User: The target is a bacterial DUF2203 family protein: MSDFQEKKYSIKEAEALIPGLKKDFEEIVELKKKLDDIGFDIVYGTFREGCSPNGTGSLPQDFLDFCGIIENNFHKVGILLRSLDEGIVDFPAKRGKDDVFITWIYPESKINYWYFPEEGYQEKKSIVDF
The starting antibody Fv, numbered sequentially along each chain, is: VH: EVQLVQSGAEVKKPGSSVKVSCKASGYLFTVFSINWVRQAPGQGLEWMGEIDPYSDETFYAQKFQGRVTITADKSTSTAYMELSSLRSEDTAVYYCARAFIFVRELSALSYWGQGTTVTVSS VL: DIQMTQSPSSLSASVGDRVTITCRISENVDDFLAWYQQKPGKAPKLLIYAADKLADGVPSRFSGSGSGTDFTLTISSLQPEDFATYYCQHNSYFPYTFGQGTKLEIK

Structure prediction before any mutation:
Amino acid sequence: MSDFQEKKYSIKEAEALIPGLKKDFEEIVELKKKLDDIGFDIVYGTFREGCSPNGTGSLPQDFLDFCGIIENNFHKVGILLRSLDEGIVDFPAKRGKDDVFITWIYPESKINYWYFPEEGYQEKKSIVDF
Amino acid sequence: EVQLVQSGAEVKKPGSSVKVSCKASGYLFTVFSINWVRQAPGQGLEWMGEIDPYSDETFYAQKFQGRVTITADKSTSTAYMELSSLRSEDTAVYYCARAFIFVRELSALSYWGQGTTVTVSS
Amino acid sequence: DIQMTQSPSSLSASVGDRVTITCRISENVDDFLAWYQQKPGKAPKLLIYAADKLADGVPSRFSGSGSGTDFTLTISSLQPEDFATYYCQHNSYFPYTFGQGTKLEIK
């Protein structure tokens, strides 16, 4: 058993979360813009050279807020934020006995895709075939 | 500034254990995983395992399962790797490195410690 | 476990050359692939993450491409400081395996 999160989502459960995830994702994108504007690199969690206020290296509140949203609304509830740039969110799910991901793409109103983890996201299938 | 500062070089006998520390500073310790990677002389990089310091959940490469223990102390922002039942082939430089763990896209090893040389000889 | 093979294992090249290193992976890892540079006696340094995204502070002559099982690191015009060993690593599923490395030497 290698998985930390045991929560599996039905399509209905995942779709119920979409309004909240839309708000979360919009806030994440805005925080990322603010951080980019002040020269803060979210990959490294640090300011780029010459951008730190007064040279202190103190973490900006916008980064703390960014991390908080991801931790509380994604990590703790077993929802995987696959891509910030493309707005892709994976939910662990079951299709019969198989472990799969069902996938939401911002700003869609429904879950439209699923895929086998071992085949990868680019091999995603229409939810009609679920 | 992000820093990962590792403990100093060690010389060990076969059958003993070594515990290497990795002190983190300049970032939110619980937001990033700590990974341990080793490199034997003249060889490539070998991933040993990872800890999530928020949950204390660990994952180990199968080769090291049963011999490696990775821990984290949130109060000191320090991770530890302990390798037991040492053999001569465990002679290597041991690195800690961190990755952002909450977003799959960002999970590459962005910062590395300076490395700790462990020599296992009789 | 996912198996990773870099090609070539070693390579001799001149300053100014275009260099291509490949990483072939036994299972689909989507774009969860990183490239690292390592110089003798030093820790590895992240160059590329998410297959094609340049890490902060890395010169633009470095680029990554590919998805799924076939990935490429390209150095468009080799500089003296680029002579090093290069590693690919996936971070799709545990274990997070490295390729065996490609040593780039001056010709």

Reply: All structures and effects on binding here are predicted, and none is measured.

User: Does heavy F102Y with light D30R improve recognition of the target?

Reply: Heavy F102 in CDR-H3 rests against target I70, E71 and H75, while light D30 in CDR-L1 forms a salt bridge with target R82 and touches G120 and Y121. Predicted recognition worsens, so both substitutions are dropped. The tyrosine loses E71, and the arginine pairs with target E86 instead of R82. A positive charge near R82 may be unwelcome, but either substitution could be responsible.

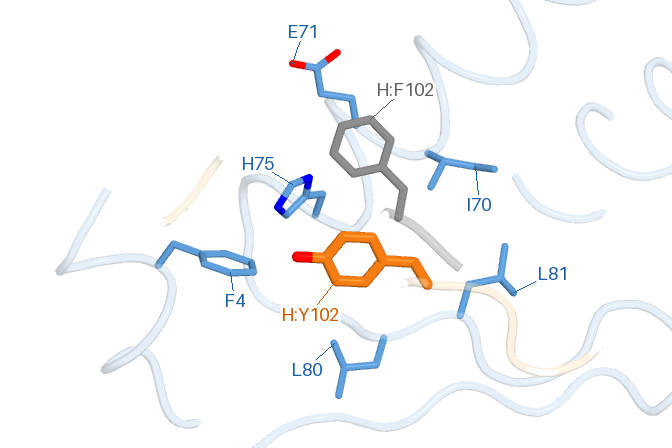
Heavy F102Y, old side chain gray and new orange, with target I70, E71 and H75 in blue. Dashes in these pictures mark polar contacts in a single prediction; the text goes by what most predictions agree on, which may be fewer bonds.

User: If heavy F32V is made, does binding suffer?

Reply: This CDR-H1 phenylalanine only grazes target V43, Y44, G45 and F63. Binding is expected to hold steady, and the starting design stays. Valine makes no lasting contact, which suggests the ring contributes little in this design.

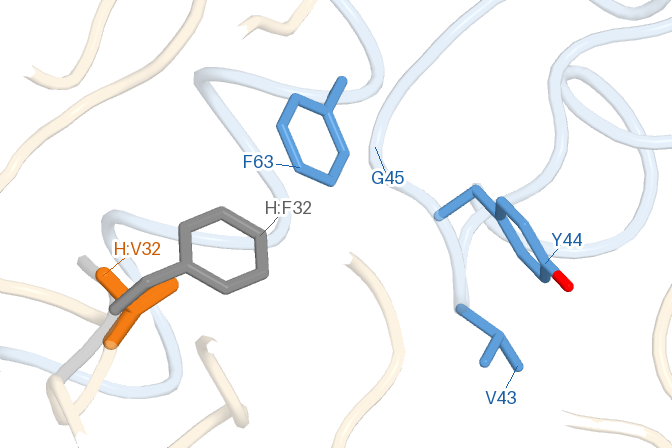
Heavy F32V with target V43, Y44, G45 and F63.

User: Can you tell me whether heavy E57N with light Y93W improves or worsens binding?

Reply: Heavy E57 in CDR-H2 has no stable contact, and light Y93 in CDR-L3 leans on target P117. The pair looks neutral in the prediction and is not kept. The asparagine remains unengaged, while tryptophan adds target F4, apparently without net benefit.

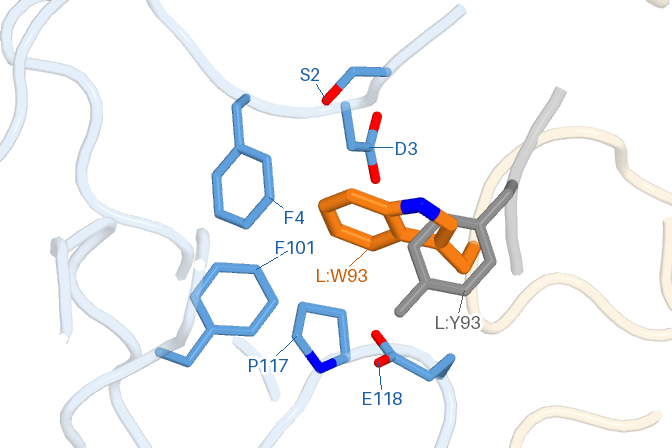
Light Y93W with target F4, P117 and E118.

User: Where does the heavy L28F, heavy R98V mutant land relative to the best design so far?

Reply: Heavy L28 in CDR-H1 touches target L59 and L64, and heavy R98 in CDR-H3 hydrogen-bonds to the target's Y44 backbone. The mutant is predicted to land below it. Phenylalanine only brushes L59, valine loses the hydrogen bond, and the backbone pairing of heavy R104 with target L81 disappears. Losing these polar anchors may explain the drop.

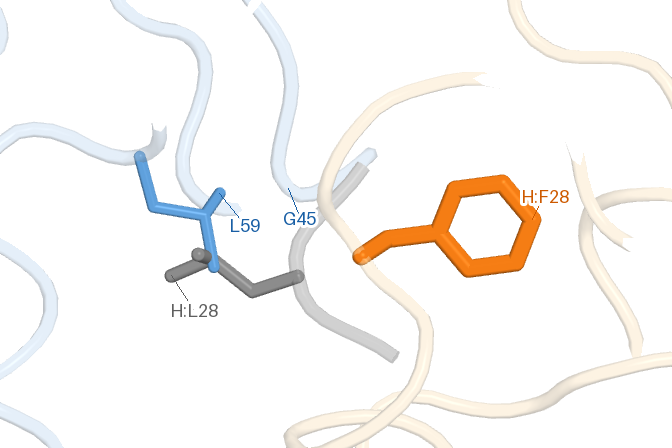
Heavy L28F with target G45 and L59, the old binder overlaid on the new pose.

User: Does heavy L28F with heavy L106T give better recognition?

Reply: Heavy L28 lies against target L59 and L64, while heavy L106 in CDR-H3 skims target I42, V43 and L84. No, computed recognition worsens. Phenylalanine keeps both contacts and threonine settles against V43, though heavy S55 loses target F4. A polar threonine may suit that hydrophobic patch poorly.

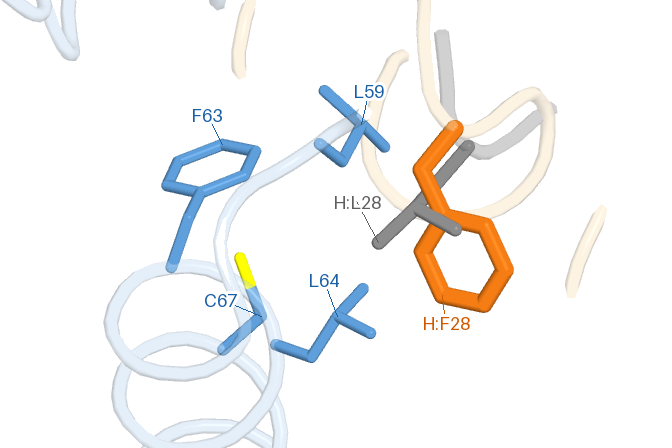
Heavy L28F with target L59, F63, L64 and C67.

User: Would binding suffer with heavy L28F alone?

Reply: The leucine again starts against target L59 and L64. Predicted binding holds steady, so leucine stays. The ring touches target L64 and C67 and seems tolerated, which implicates heavy R98V and L106T in the previous two losses, at least in those pairings.

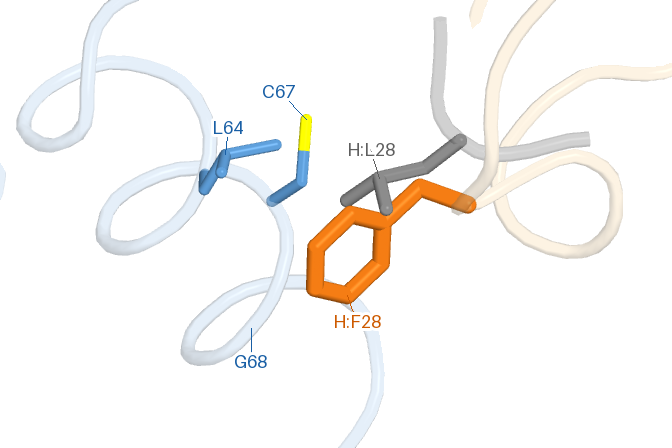
Heavy L28F with target L64, C67 and G68, the old binder overlaid on the new pose.

User: Does light A55G improve or worsen binding?

Reply: This CDR-L2 alanine sits against target Y44. The substitution greatly improves predicted binding and is carried forward. Glycine hardly touches Y44, but neighbouring light D56 gains a backbone hydrogen bond to it while giving up a salt bridge with target R48. Light D30 also reaches target Q122. Glycine's flexibility probably lets the backbone fit Y44 better.

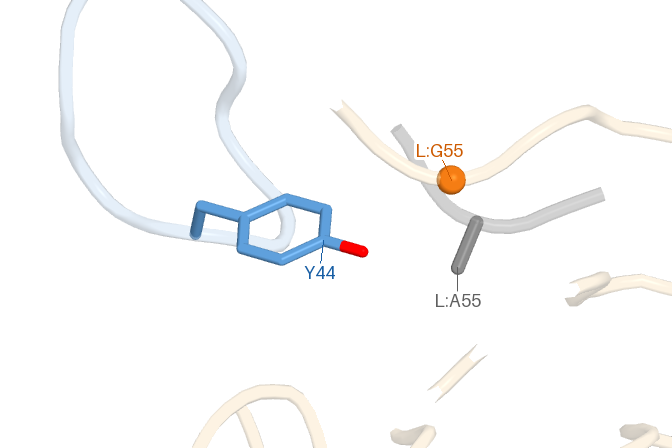
Light A55G with target Y44.

User: Where does heavy Y54L with heavy S55D fall against the best design so far?

Reply: In CDR-H2, heavy Y54 contacts target E71 and K76, and heavy S55 grazes target S2 and F4. The mutant is computed to come out above it, and both substitutions are kept. Leucine retains E71, and aspartate brushes target H75. These sparser contacts do not explain the gain.

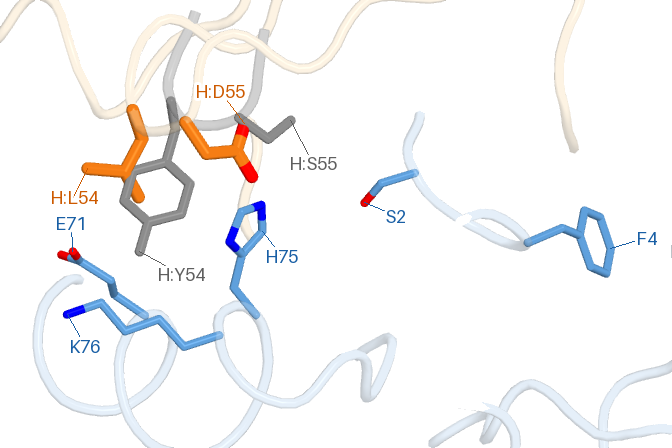
Heavy Y54L and S55D with target F4, E71, H75 and K76.

User: Does heavy F32I with light D56I confer improved recognition?

Reply: Heavy F32 now rests on target G45. Light D56 touches target Y44 and R48, close to the like-charged D41. No, modelled recognition is far worse. Heavy I32 has no stable contact, and light I56 keeps Y44 and its backbone hydrogen bond but loses R48. Heavy F100 also shifts off target I42, F63 and F66. That rearrangement, or a hydrophobic residue among charges, could be the cause.

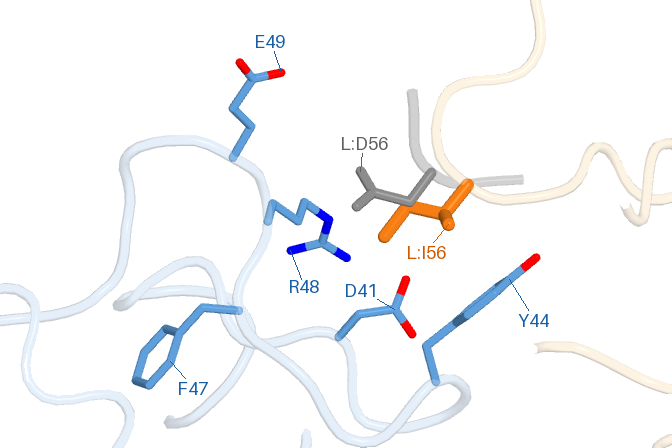
Light D56I with target D41, Y44 and R48.

User: If heavy E57N and light Y49G are made, does binding suffer?

Reply: Heavy E57 now lies near the target's similarly negative E6, and light Y49, a framework residue, covers target V43. Yes, predicted binding suffers badly. Neither replacement engages the target, and light L46 loses target Y44. Since heavy E57N appears in an earlier neutral pair, removing the tyrosine ring is the likelier cause.

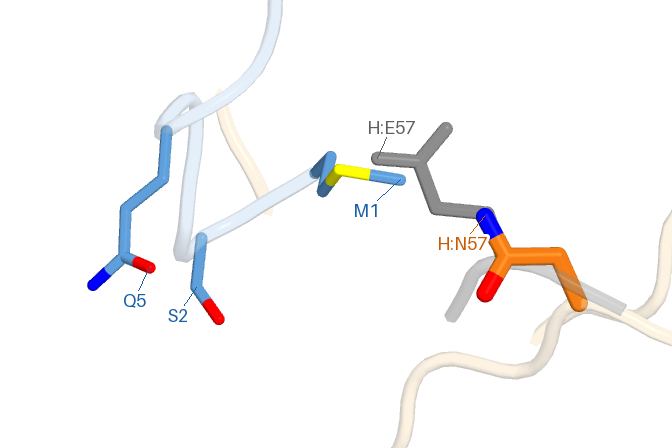
Heavy E57N with target M1, S2 and Q5.

User: Can you tell me whether heavy E50D with light D56T helps or hurts?

Reply: Heavy E50 in CDR-H2 has no lasting contact, while light D56 touches target R48 and makes its backbone hydrogen bond to Y44. The pair worsens predicted binding. Heavy D50 stays unengaged, and threonine still touches both residues but hydrogen-bonds to target D41 instead of Y44. That trade may be unfavorable, though an indirect effect of heavy E50D is possible.

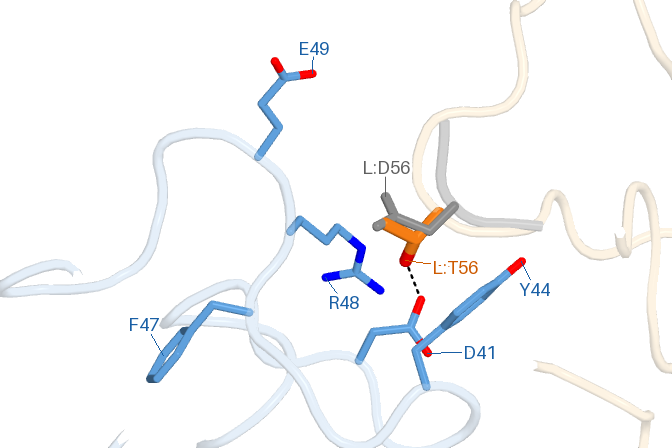
Light D56T with target D41, Y44 and R48.

User: Where does the heavy D52N, heavy F100S mutant land?

Reply: Heavy D52 in CDR-H2 hydrogen-bonds to target H75, and heavy F100 in CDR-H3 nestles among target I42, F63, F66 and C67. The prediction puts it far below the best design so far. Asparagine barely reaches H75, and serine holds none of the ring's contacts. Uncovering that hydrophobic patch is probably costly, and the lost hydrogen bond may add to it.

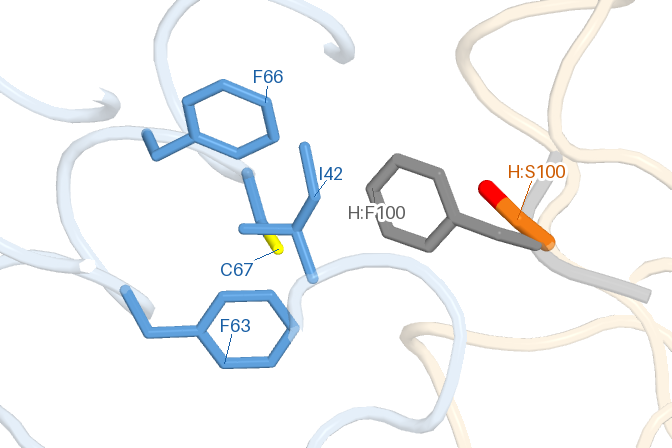
Heavy F100S with target I42, F63, F66 and C67.

User: Is recognition improved by heavy F32M with heavy D55S?

Reply: Heavy F32 contacts target G45, and heavy D55 skims target H75. No, recognition is expected to worsen. Neither methionine nor the restored serine holds a contact. Either small loss might matter, although the earlier neutral heavy F32V cautions against blaming the ring alone.

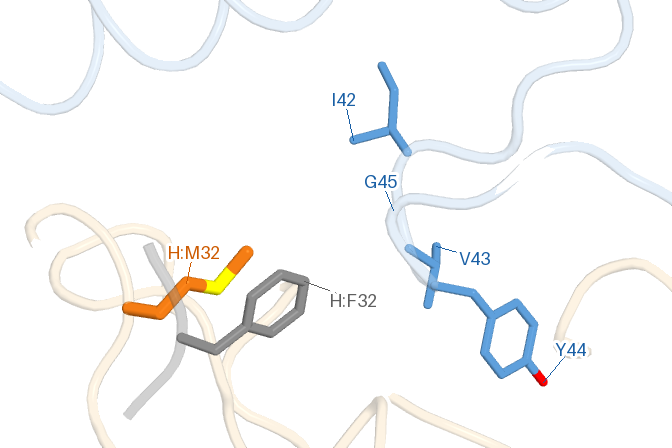
Heavy F32M with target V43, Y44 and G45.

User: Would heavy F102L with heavy S110N make binding suffer?

Reply: In CDR-H3, heavy F102 lies along target C67, I70, E71 and H75. Heavy S110 touches target V43 and Y44 and hydrogen-bonds to the V43 backbone. No, predicted binding actually improves, and both are carried forward. Leucine keeps all but H75, asparagine keeps Y44 and the hydrogen bond, and light N28 gains a hydrogen bond to the target's E119 backbone. Leucine may fit the helix more comfortably, but neither substitution can be credited alone.

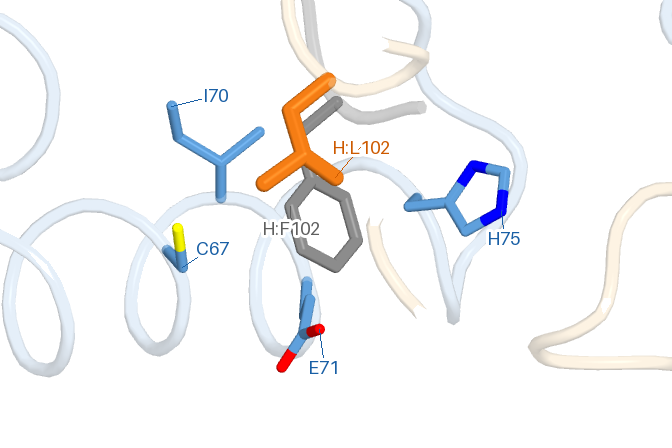
Heavy F102L with target C67, I70, E71 and H75.

User: Does heavy V103I with light D31N improve or worsen binding?

Reply: Heavy V103 in CDR-H3 touches target L81, and light D31 in CDR-L1 grazes target Q122. The computed effect is neutral, so neither is kept. Isoleucine adds target F66 and L84, and asparagine brushes target R82. Light K53 loses its salt bridge with target D85, perhaps offsetting the extra packing.

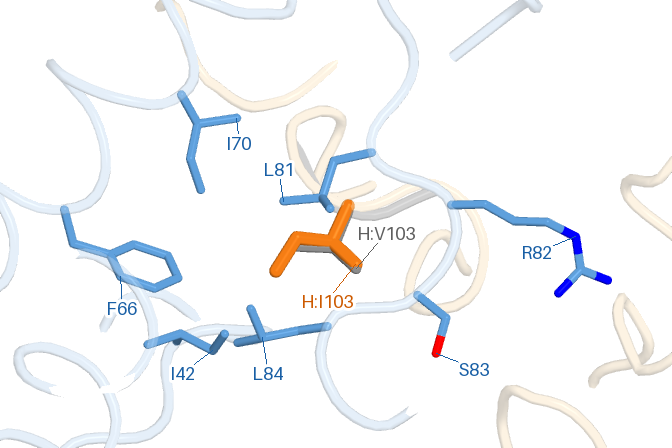
Heavy V103I with target F66, L81 and L84.

User: Which design is best overall?

Reply: It carries light A55G and heavy Y54L, S55D, F102L and S110N. It is predicted to bind far better than the start, with a confidently modelled interface: VH: EVQLVQSGAEVKKPGSSVKVSCKASGYLFTVFSINWVRQAPGQGLEWMGEIDPLDDETFYAQKFQGRVTITADKSTSTAYMELSSLRSEDTAVYYCARAFILVRELSALNYWGQGTTVTVSS VL: DIQMTQSPSSLSASVGDRVTITCRISENVDDFLAWYQQKPGKAPKLLIYAADKLGDGVPSRFSGSGSGTDFTLTISSLQPEDFATYYCQHNSYFPYTFGQGTKLEIK

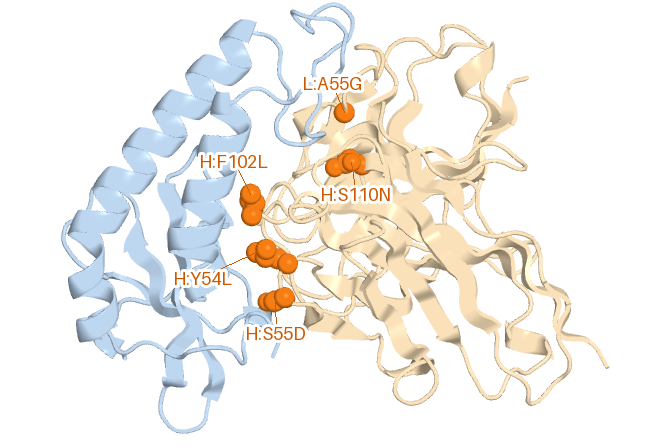
The final complex, target pale blue and binder pale orange, with side chains that differ from the start as orange spheres.

User: What does this target want from a binder?

Reply: The predictions favor a close fit around the target's V43 and Y44 loop. Glycine at light 55 has the clearest support. Paired substitutions also point to an aromatic ring at light 49, aspartate at light 56, and side chains that hydrogen-bond to the target's backbone at heavy 98 and 110.

Over target I42, V43 and the helical F63 to I70 surface, they favor hydrophobic CDR-H3 side chains: phenylalanine at heavy 100 and leucine at heavy 102 and 106. Near target H75, they favor heavy L54 and D55 together, beside the hydrogen-bonding heavy D52. The best design also pairs the backbone of heavy R104 and E105 with target L81 and R82, and keeps light K53 against target D85.

The predictions argue against stripping the rings from heavy 100 or light 49 and against putting a positive charge at light 30, though each warning comes from a double mutant. Added bulk at heavy 28, heavy 103 or light 93 brings no predicted gain in the mutants tried.